# Side-chain chemistry at a nanobody interface with uroporphyrin-III C-methyltransferase

A surface that mixes charged and hydrophobic residues poses a double problem. A binder gains by covering the nonpolar side chains, but in doing so it strips water from neighbouring polar groups, which then need new partners. The site considered here, on uroporphyrin-III C-methyltransferase, is such a surface, and the binder is a nanobody.

Target sequence: MIYIKRIYDKYTPEEGFRVLVERLWPRGISKEKAHIDLWMKDIAPSTELRKWFNHEDEKWEEFVKRYTIELSGNEEIGKLKELVKEHTKVTFVYSARNVEHNSAVALKNIVESIDSHIS

Starting nanobody: QWQLVESGGGLVQAGGSLRLSCTASGFTISDYLTAWYRQTAGNEREWVAFITNKGTTIYAKSVKGRFTISRDNAKNTVYLQMNSLKPEDTAVYYCATAEGLETDGEGYHWGQGTPVTVSS

A model of the two together, with the target as the first chain:
Amino acid sequence: MIYIKRIYDKYTPEEGFRVLVERLWPRGISKEKAHIDLWMKDIAPSTELRKWFNHEDEKWEEFVKRYTIELSGNEEIGKLKELVKEHTKVTFVYSARNVEHNSAVALKNIVESIDSHIS
Amino acid sequence: QWQLVESGGGLVQAGGSLRLSCTASGFTISDYLTAWYRQTAGNEREWVAFITNKGTTIYAKSVKGRFTISRDNAKNTVYLQMNSLKPEDTAVYYCATAEGLETDGEGYHWGQGTPVTVSS
């Protein structure tokens, strides 16, 4: 199961294996307090794509399409797939304030749909 | 100064085994993520395996079931046990440590590498 959690929300042990999926380390939280197991910064959207999106909800569908294309050539996706296969619970951790339309939500949707197109 | 020294490489016949060692000095290896990478001439380094600071192991699909990464904290050493070796496993093997939890190899501390040749 893939879960999504904001890094600034209270940590609980039920979150399983916690993967930070942001390109930059979130401001104001130390690595010791973040309880992150892995930091997959190159899985995050490109800087260009993130700046273009700028958390604008009307761009969400196009953002997900562009991010999916970026991930098709991304070497980190293989590492993420193996991680998800080997753990019953993996939490994608993000820093953005928009809980509905953020890169972790997009990544979860993409990873869960990849099995229908790539065996 | 953080240093990583690989050893245990060599020439081995297909189907054989080797155990690589990566010994750290200047830091406690179990506090960090350690990875094995390999590289053939003219190609980029290829990820082989991770062991996290918490002891979780993750393997590339091409080596899963044949290779085992492990850590001996008393010796400050990470190992790669390589079984059922194939000629395509021929490469220079590098040990690397991330100061953070990064998976992308950027900013890693790298060893000098240990060559492995698998003959058919």

All structures and binding outcomes are computed predictions, with no experiment behind them. Numbering is sequential along each chain and follows no antibody scheme.

In the starting model, the binder's CDR3 loop runs alongside target residues I36 to D42. CDR2 and the adjacent framework meet the target's F17, D37 and L38, together with a helix bearing K79, E82, L83 and E86. Each variant is made from, and compared with, the template, meaning the best design so far.

## The CDR3 loop and the CDR2 face

The variant carrying L101Y and E102Y is predicted to be impaired in binding. In the template, L101 of CDR3 lies against target I36, D37 and L38 and shares a backbone hydrogen bond with W39, while binder E102 rests on target W39 and K41. Adjacent tyrosines may be too bulky here, but the variant cannot be placed reliably, and neither swap can be singled out.

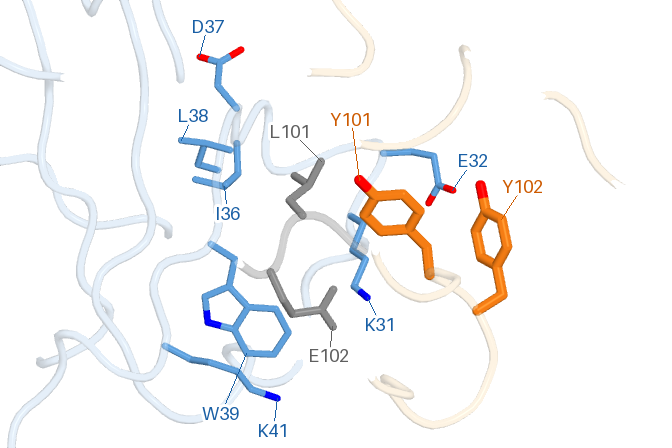
L101Y and E102Y laid onto the template's pose near target I36 to W39 and K41, with old side chains gray, new ones orange and target residues blue. Dashes in these pictures mark polar contacts in a single prediction; the discussion ignores those that don't recur across predictions.

Introduced together, F50V and T52Y are a predicted setback for binding. In the template's CDR2, F50 contacts target K79 and T52 contacts target L38. Shrinking one side chain while enlarging the other could spoil the fit of this face, although no dependable structure is available to show it.

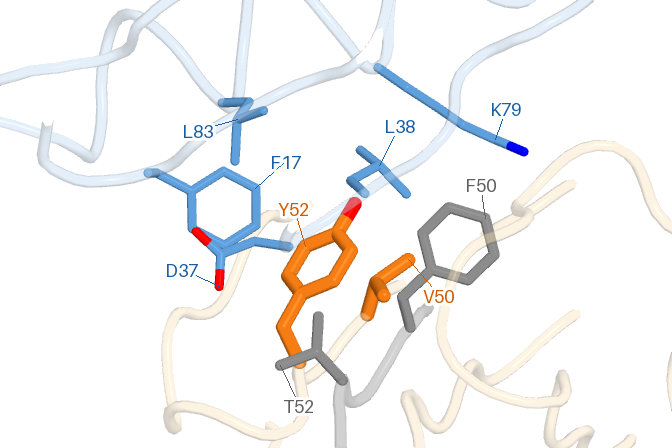
F50V and T52Y with target F17, D37, L38, K79 and L83.

With F50Y and T57R, binding is expected to decrease relative to the template. The first swap adds a hydroxyl to the ring beside target K79, and the second puts a long cation where threonine only grazes target E86. A salt bridge might seem within reach, but the model settles on no clear arrangement.

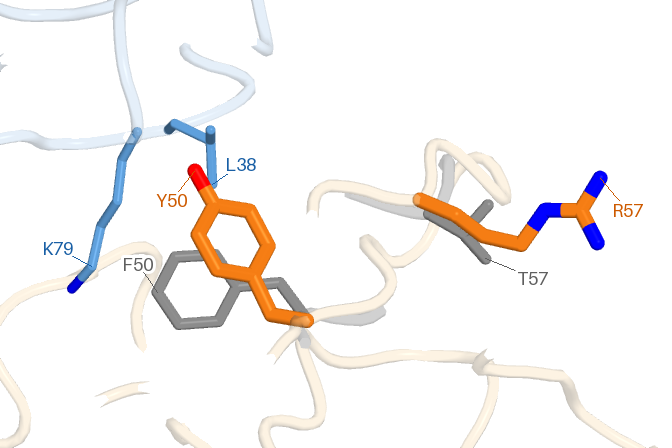
F50Y and T57R with target L38 and K79.

The L101I variant performs worse than the template in the prediction. Isoleucine matches leucine in size but branches closer to the main chain, which at this position bonds to target W39. The complex is too uncertain to reveal why so modest a swap is costly in this template.

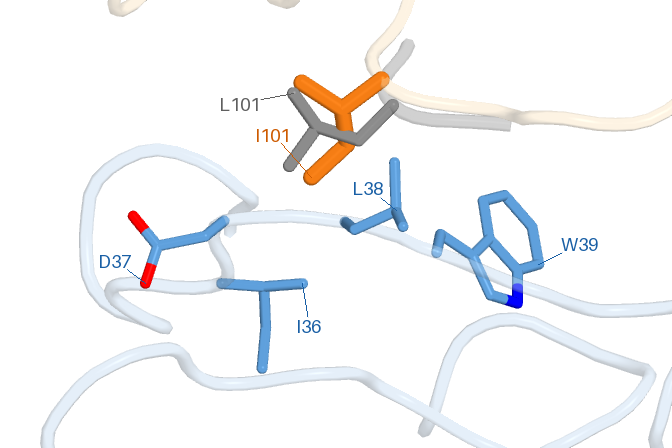
L101I beside target I36, D37, L38 and W39.

Modelled binding is impaired in the E102A variant. Alanine lacks the reach that lets the binder's glutamate lie against target W39 and K41, and it offers no polar group in exchange. Either loss could matter, though the variant's placement is unresolved.

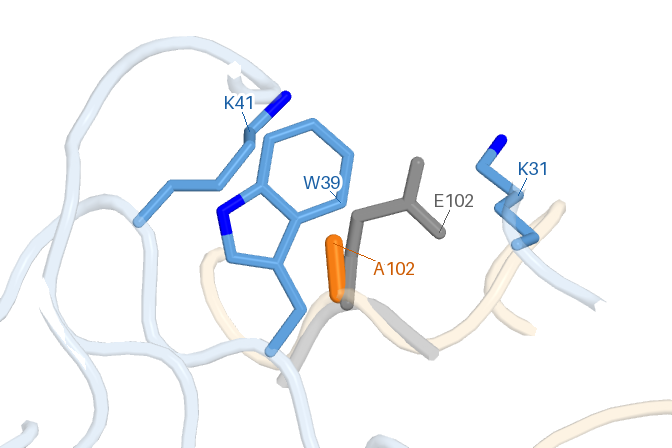
E102A near target K31, W39 and K41.

The pairing of G100A with E106D is computed to set binding back. In the template's CDR3, G100 just brushes target K31, and E106 forms a salt bridge with target K41 while lying near the like-charged D42. Alanine could restrict the loop and the shorter aspartate could fall short of the lysine, but without a trustworthy geometry both ideas remain conjecture.

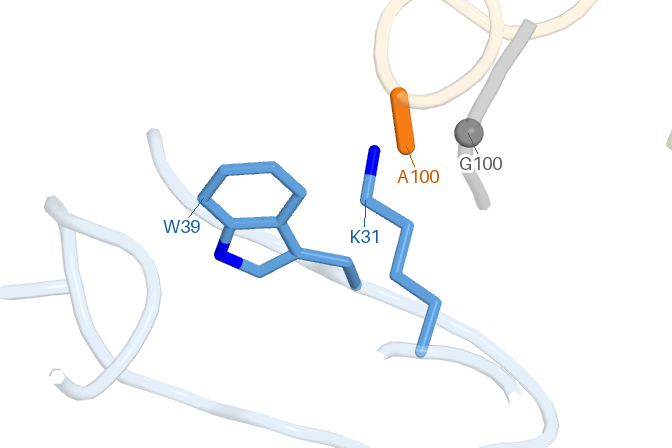
G100A laid onto the template's pose near target K31 and W39.

Once F50D and T103Y are made, binding is expected to fall below that of the template. Binder T103 sits against target L38 and M40, pairs its backbone with W39, and also makes hydrogen bonds with E76 and K79. A tyrosine probably overfills that space, while aspartate at binder position 50 removes the ring from target K79. The model gives no firm placement.

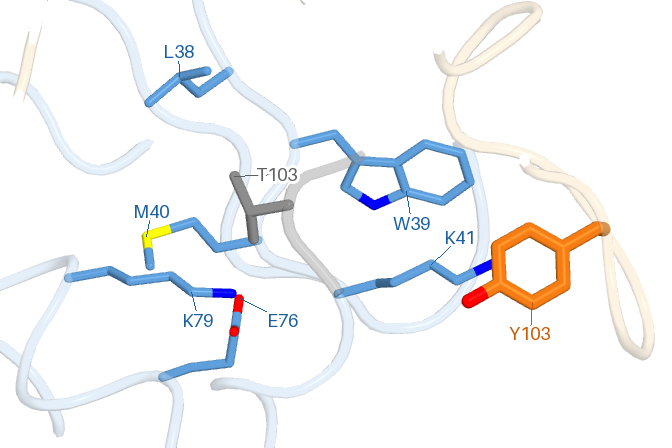
T103Y laid onto the template's pose among target L38 to K41, E76 and K79.

Against the target, the T103V variant is predicted to fare worse than the template. Valine has nearly the shape of threonine, with a methyl in place of the hydroxyl. The variant's own contacts are uncertain, but the comparison suggests that the hydrogen bond to target E76 matters.

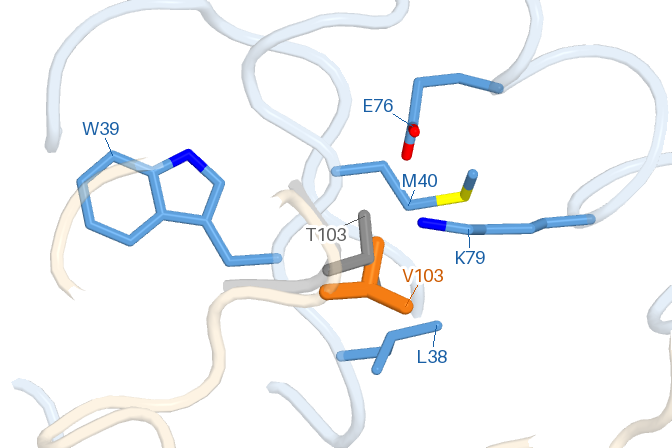
T103V with target L38, W39, M40, E76 and K79.

In predicted binding, the variant with F50Y alone is impaired. The earlier loss with F50Y and T57R therefore needs no contribution from the arginine to explain it. The extra hydroxyl may crowd the face that meets target K79, or be buried without a partner; the structure is too poorly defined to say. The starting design remains the template.

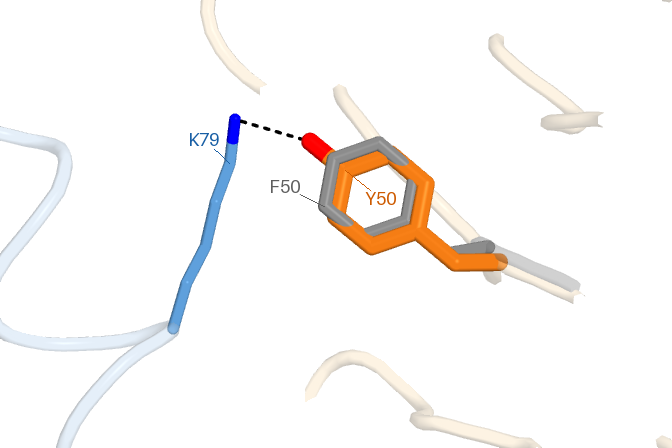
F50Y beside target K79.

## The charged rim and its neighbours

Introduced into CDR3, G105R is a predicted improvement for binding. Glycine has no lasting contact with the target, whereas arginine reaches the helix and forms a salt bridge with target E75. That carboxylate also lies near the binder's own E44, so a positive charge plausibly suits this acidic corner. Elsewhere, binder I58 gains contact with target E86, and binder E102 no longer rests on target K41. This variant becomes the template.

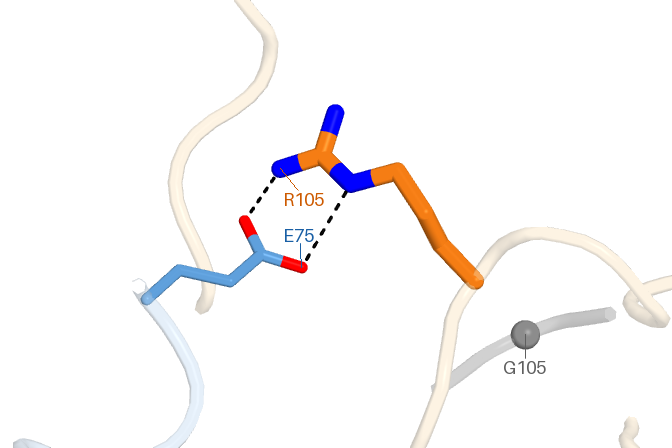
G105R with target E75.

With Y108D, binding is expected to drop far below that of the new template. This CDR3 tyrosine only skims target K79, so its direct contact does not explain a loss this large. The ring may support the conformation of the loop, or another acid may be unwelcome here, but no reliable complex emerges to test either idea.

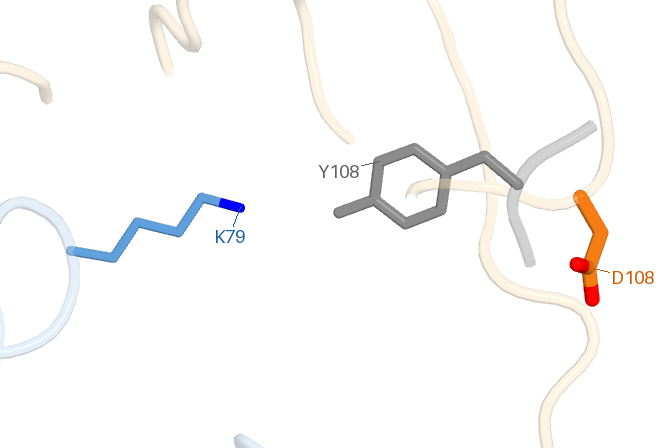
Y108D laid onto the template's pose near target K79.

The F50Q variant performs far worse than the template in the calculation. In this template, F50 lies against both L38 and K79 of the target, and a flexible, polar glutamine is probably a poor cover for their hydrocarbon surfaces. Although the variant's position is undetermined, this result and F50Y together suggest a preference for a wholly nonpolar ring.

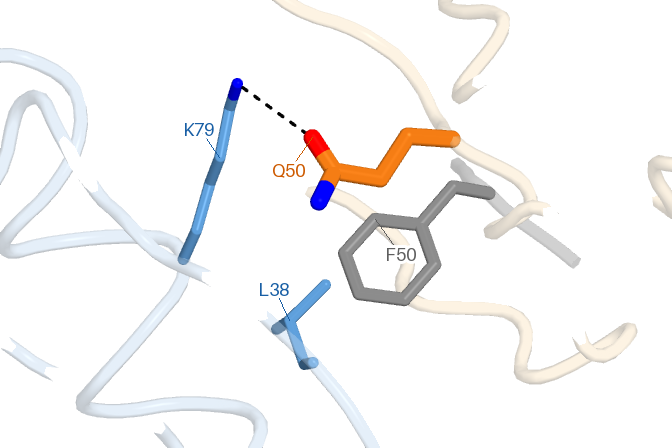
F50Q with target L38 and K79.

Computed binding is impaired in the T103I variant. Isoleucine keeps the branching of threonine but adds bulk near target L38 and M40 and has no hydroxyl for target E76. No secure pose results, though the outcome agrees with that of valine.

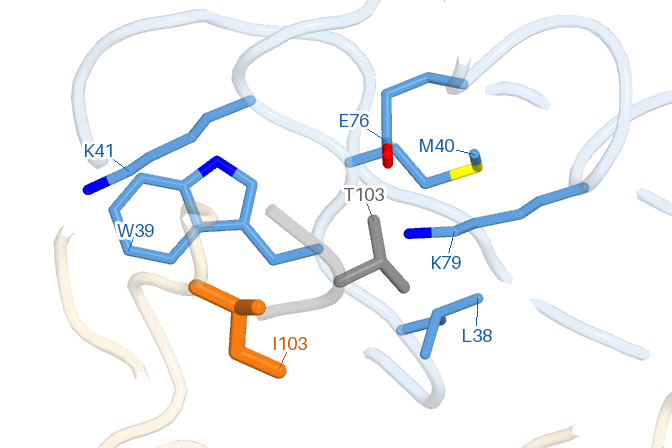
T103I laid onto the template's pose among target L38 to K41, E76 and K79.

Made together in CDR3, E102T and D104H improve predicted binding. Binder T102 keeps the contact with target W39 and adds a hydrogen bond to its backbone. Binder H104 lies against target K41 and D42 as the aspartate does, but replaces a close approach of like charges with a hydrogen bond to D42. Both changes look favourable, and their contributions cannot be separated.

Elsewhere, binder L101 loses contact with target I36 and L38, and binder K64 settles against target E86 as binder I58 leaves it. Both swaps pass into the template.

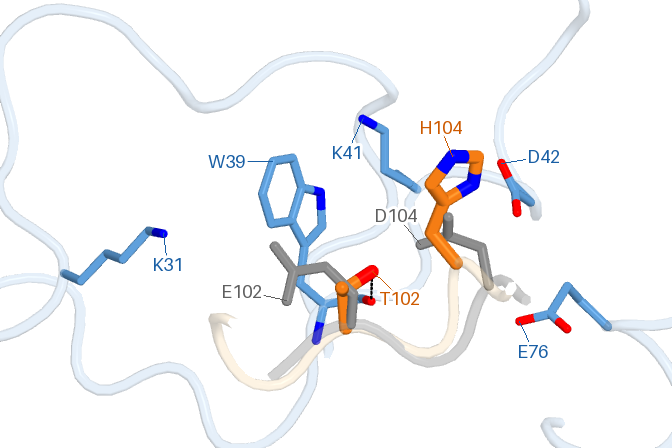
E102T and D104H with target K31, W39, K41, D42 and E76.

Once G107D is added, binding is expected to increase relative to the template. The CDR3 glycine has no persistent partner, and the aspartate makes only marginal contact with target K41. In the framework, K61 replaces K64 as the like charge near target K85. These contacts do not account for the gain, although a longer-range attraction to target K41 is possible. The swap is carried forward.

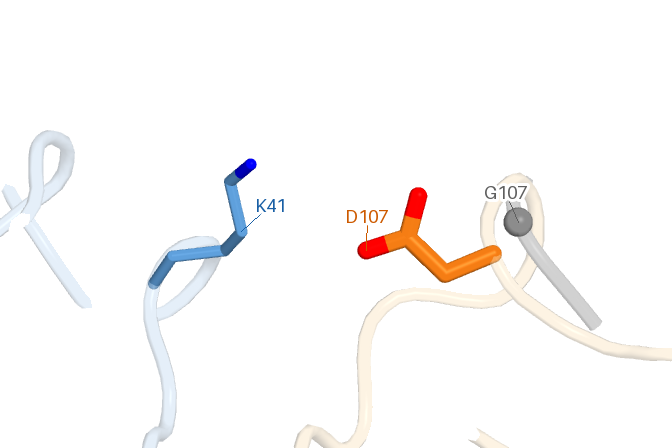
G107D near target K41.

## Between the target's loop and helix

Made on the current template, T103V is predicted to perform far worse against the target. Valine retains the backbone bond to target W39 and the contact with L38, and touches M40 instead of K79, but the hydrogen bond to E76 is gone. A new contact between binder L101 and target I36, and a salt bridge between binder D107 and target K41, do not compensate. Since the loop stays paired and the side-chain shape hardly changes, the missing hydroxyl is the likeliest cause.

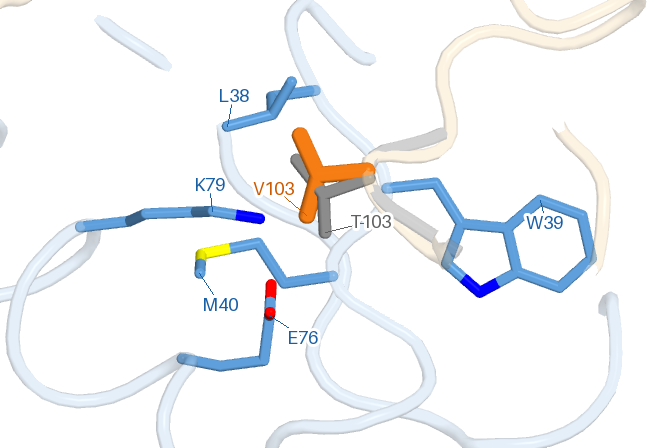
T103V among target L38, W39, M40, E76 and K79.

Predicted binding is severely impaired in the variant with I58Q and T103M. In the template, I58 of CDR2 rests on target E82, L83 and E86. Glutamine makes that contact more polar, while methionine cannot reproduce the threonine's bond to target E76. The complex is not modelled with confidence, and the cost of I58Q itself is unknown.

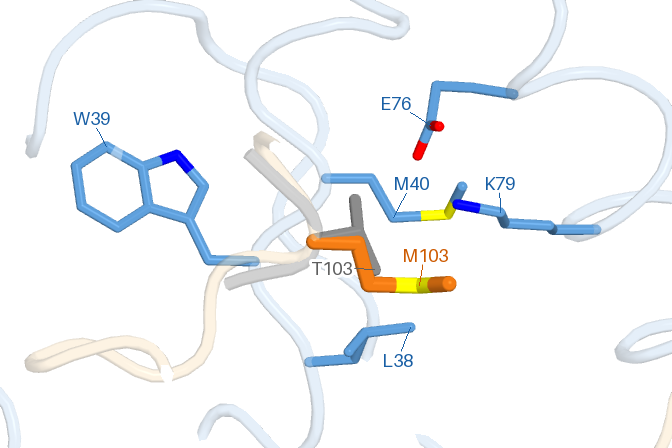
T103M with target L38, W39, M40, E76 and K79.

Introduced as a pair, I58W and L101I are an improvement for modelled binding. Binder W58 keeps the contacts with target E82, L83 and E86, extends to L38, and hydrogen-bonds to the backbone of K79. An indole offers both a broad nonpolar face and an NH donor, which seems well suited to this mixed surface. Binder I101 keeps the backbone bond to target W39 and regains contact with L38.

Nearby, binder W47 gains target E82, binder T52 gains target F17, and binder F50 shifts from target L38 to K79. Binder T102 and T103 no longer lie against target W39 and K79, respectively. The earlier loss with L101I alone hints that tryptophan drives the gain, but the template has since changed and no variant isolates I58W. Both swaps are kept.

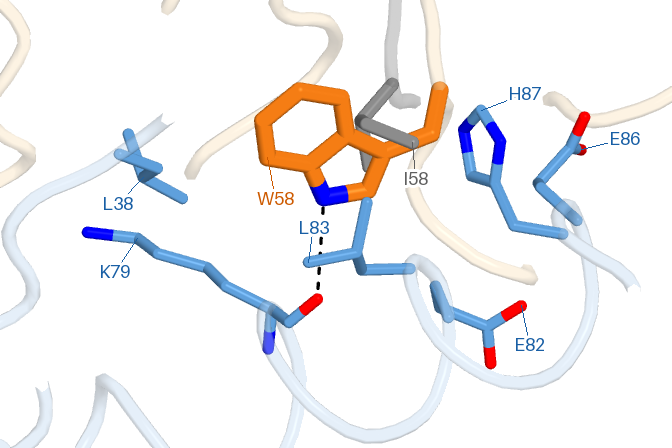
I58W with target L38, K79, E82, L83, E86 and H87.

With T57S and T103I, binding is expected to decrease sharply relative to the template. Serine at binder position 57, like threonine, only grazes target E86 and H87. Binder I103 stays on target L38 and paired with W39, but loses M40 and the hydrogen bond to E76. Binder T102 also loses its bond to the backbone of target W39, while binder I101 gains contact with target I36, D37 and W39. Given its earlier result alone, T103I is the more probable cause, and neither swap is retained.

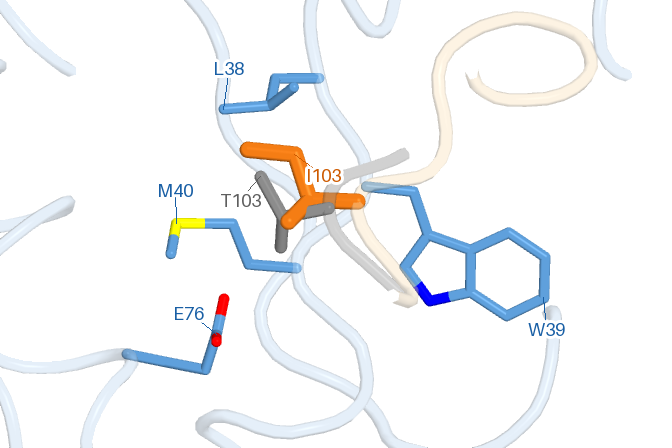
T103I with target L38, W39, M40 and E76.

## What the site asks of a binder

The best design carries I58W, L101I, E102T, D104H, G105R and G107D. Its predicted binding is far better than that of the start, and its interface is modelled with confidence.

Final nanobody: QWQLVESGGGLVQAGGSLRLSCTASGFTISDYLTAWYRQTAGNEREWVAFITNKGTTWYAKSVKGRFTISRDNAKNTVYLQMNSLKPEDTAVYYCATAEGITTHREDYHWGQGTPVTVSS

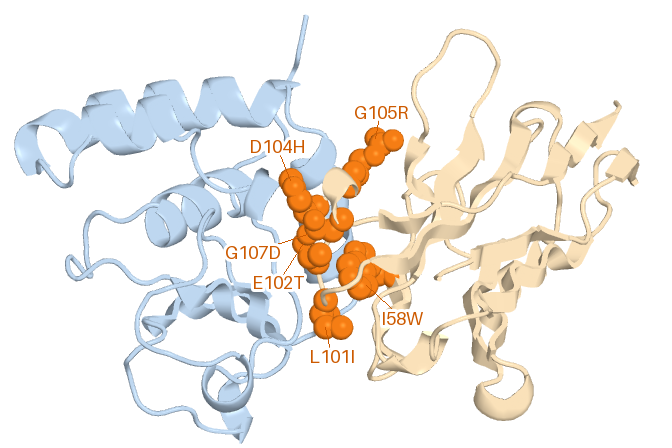
The whole final complex, with the target pale blue, the binder pale orange and the side chains that differ from the start as orange spheres.

The predictions favour a CDR3 whose backbone pairs with target W39 through binder positions 101 and 103. Position 101 is served by an aliphatic side chain near target L38. Position 103 calls for threonine, which fits against target L38 and M40 while offering a hydroxyl to E76; every variant that replaces it fares worse. On CDR2, the favoured residues are phenylalanine at 50, against target K79, and tryptophan at 58, spanning target L38 and the helix, though the latter is assessed only alongside L101I.

Around this centre, the models prefer polar groups matched to their surroundings: arginine at binder position 105 for target E75, threonine at 102 and histidine at 104 together for the target's W39 backbone and D42, and, for less clear reasons, aspartate at 107. Supporting links join binder K54 to target D37, binder K64 to target E86, and binder Y37 to target K79.

On the binder, the predictions argue against removing the hydroxyl at 103, adding polarity at 50, trimming 102 to alanine, placing tyrosines at both 101 and 102, or exchanging Y108 for aspartate. They favour a binder that covers the target's nonpolar patch while supplying partners for the carboxylates beside it.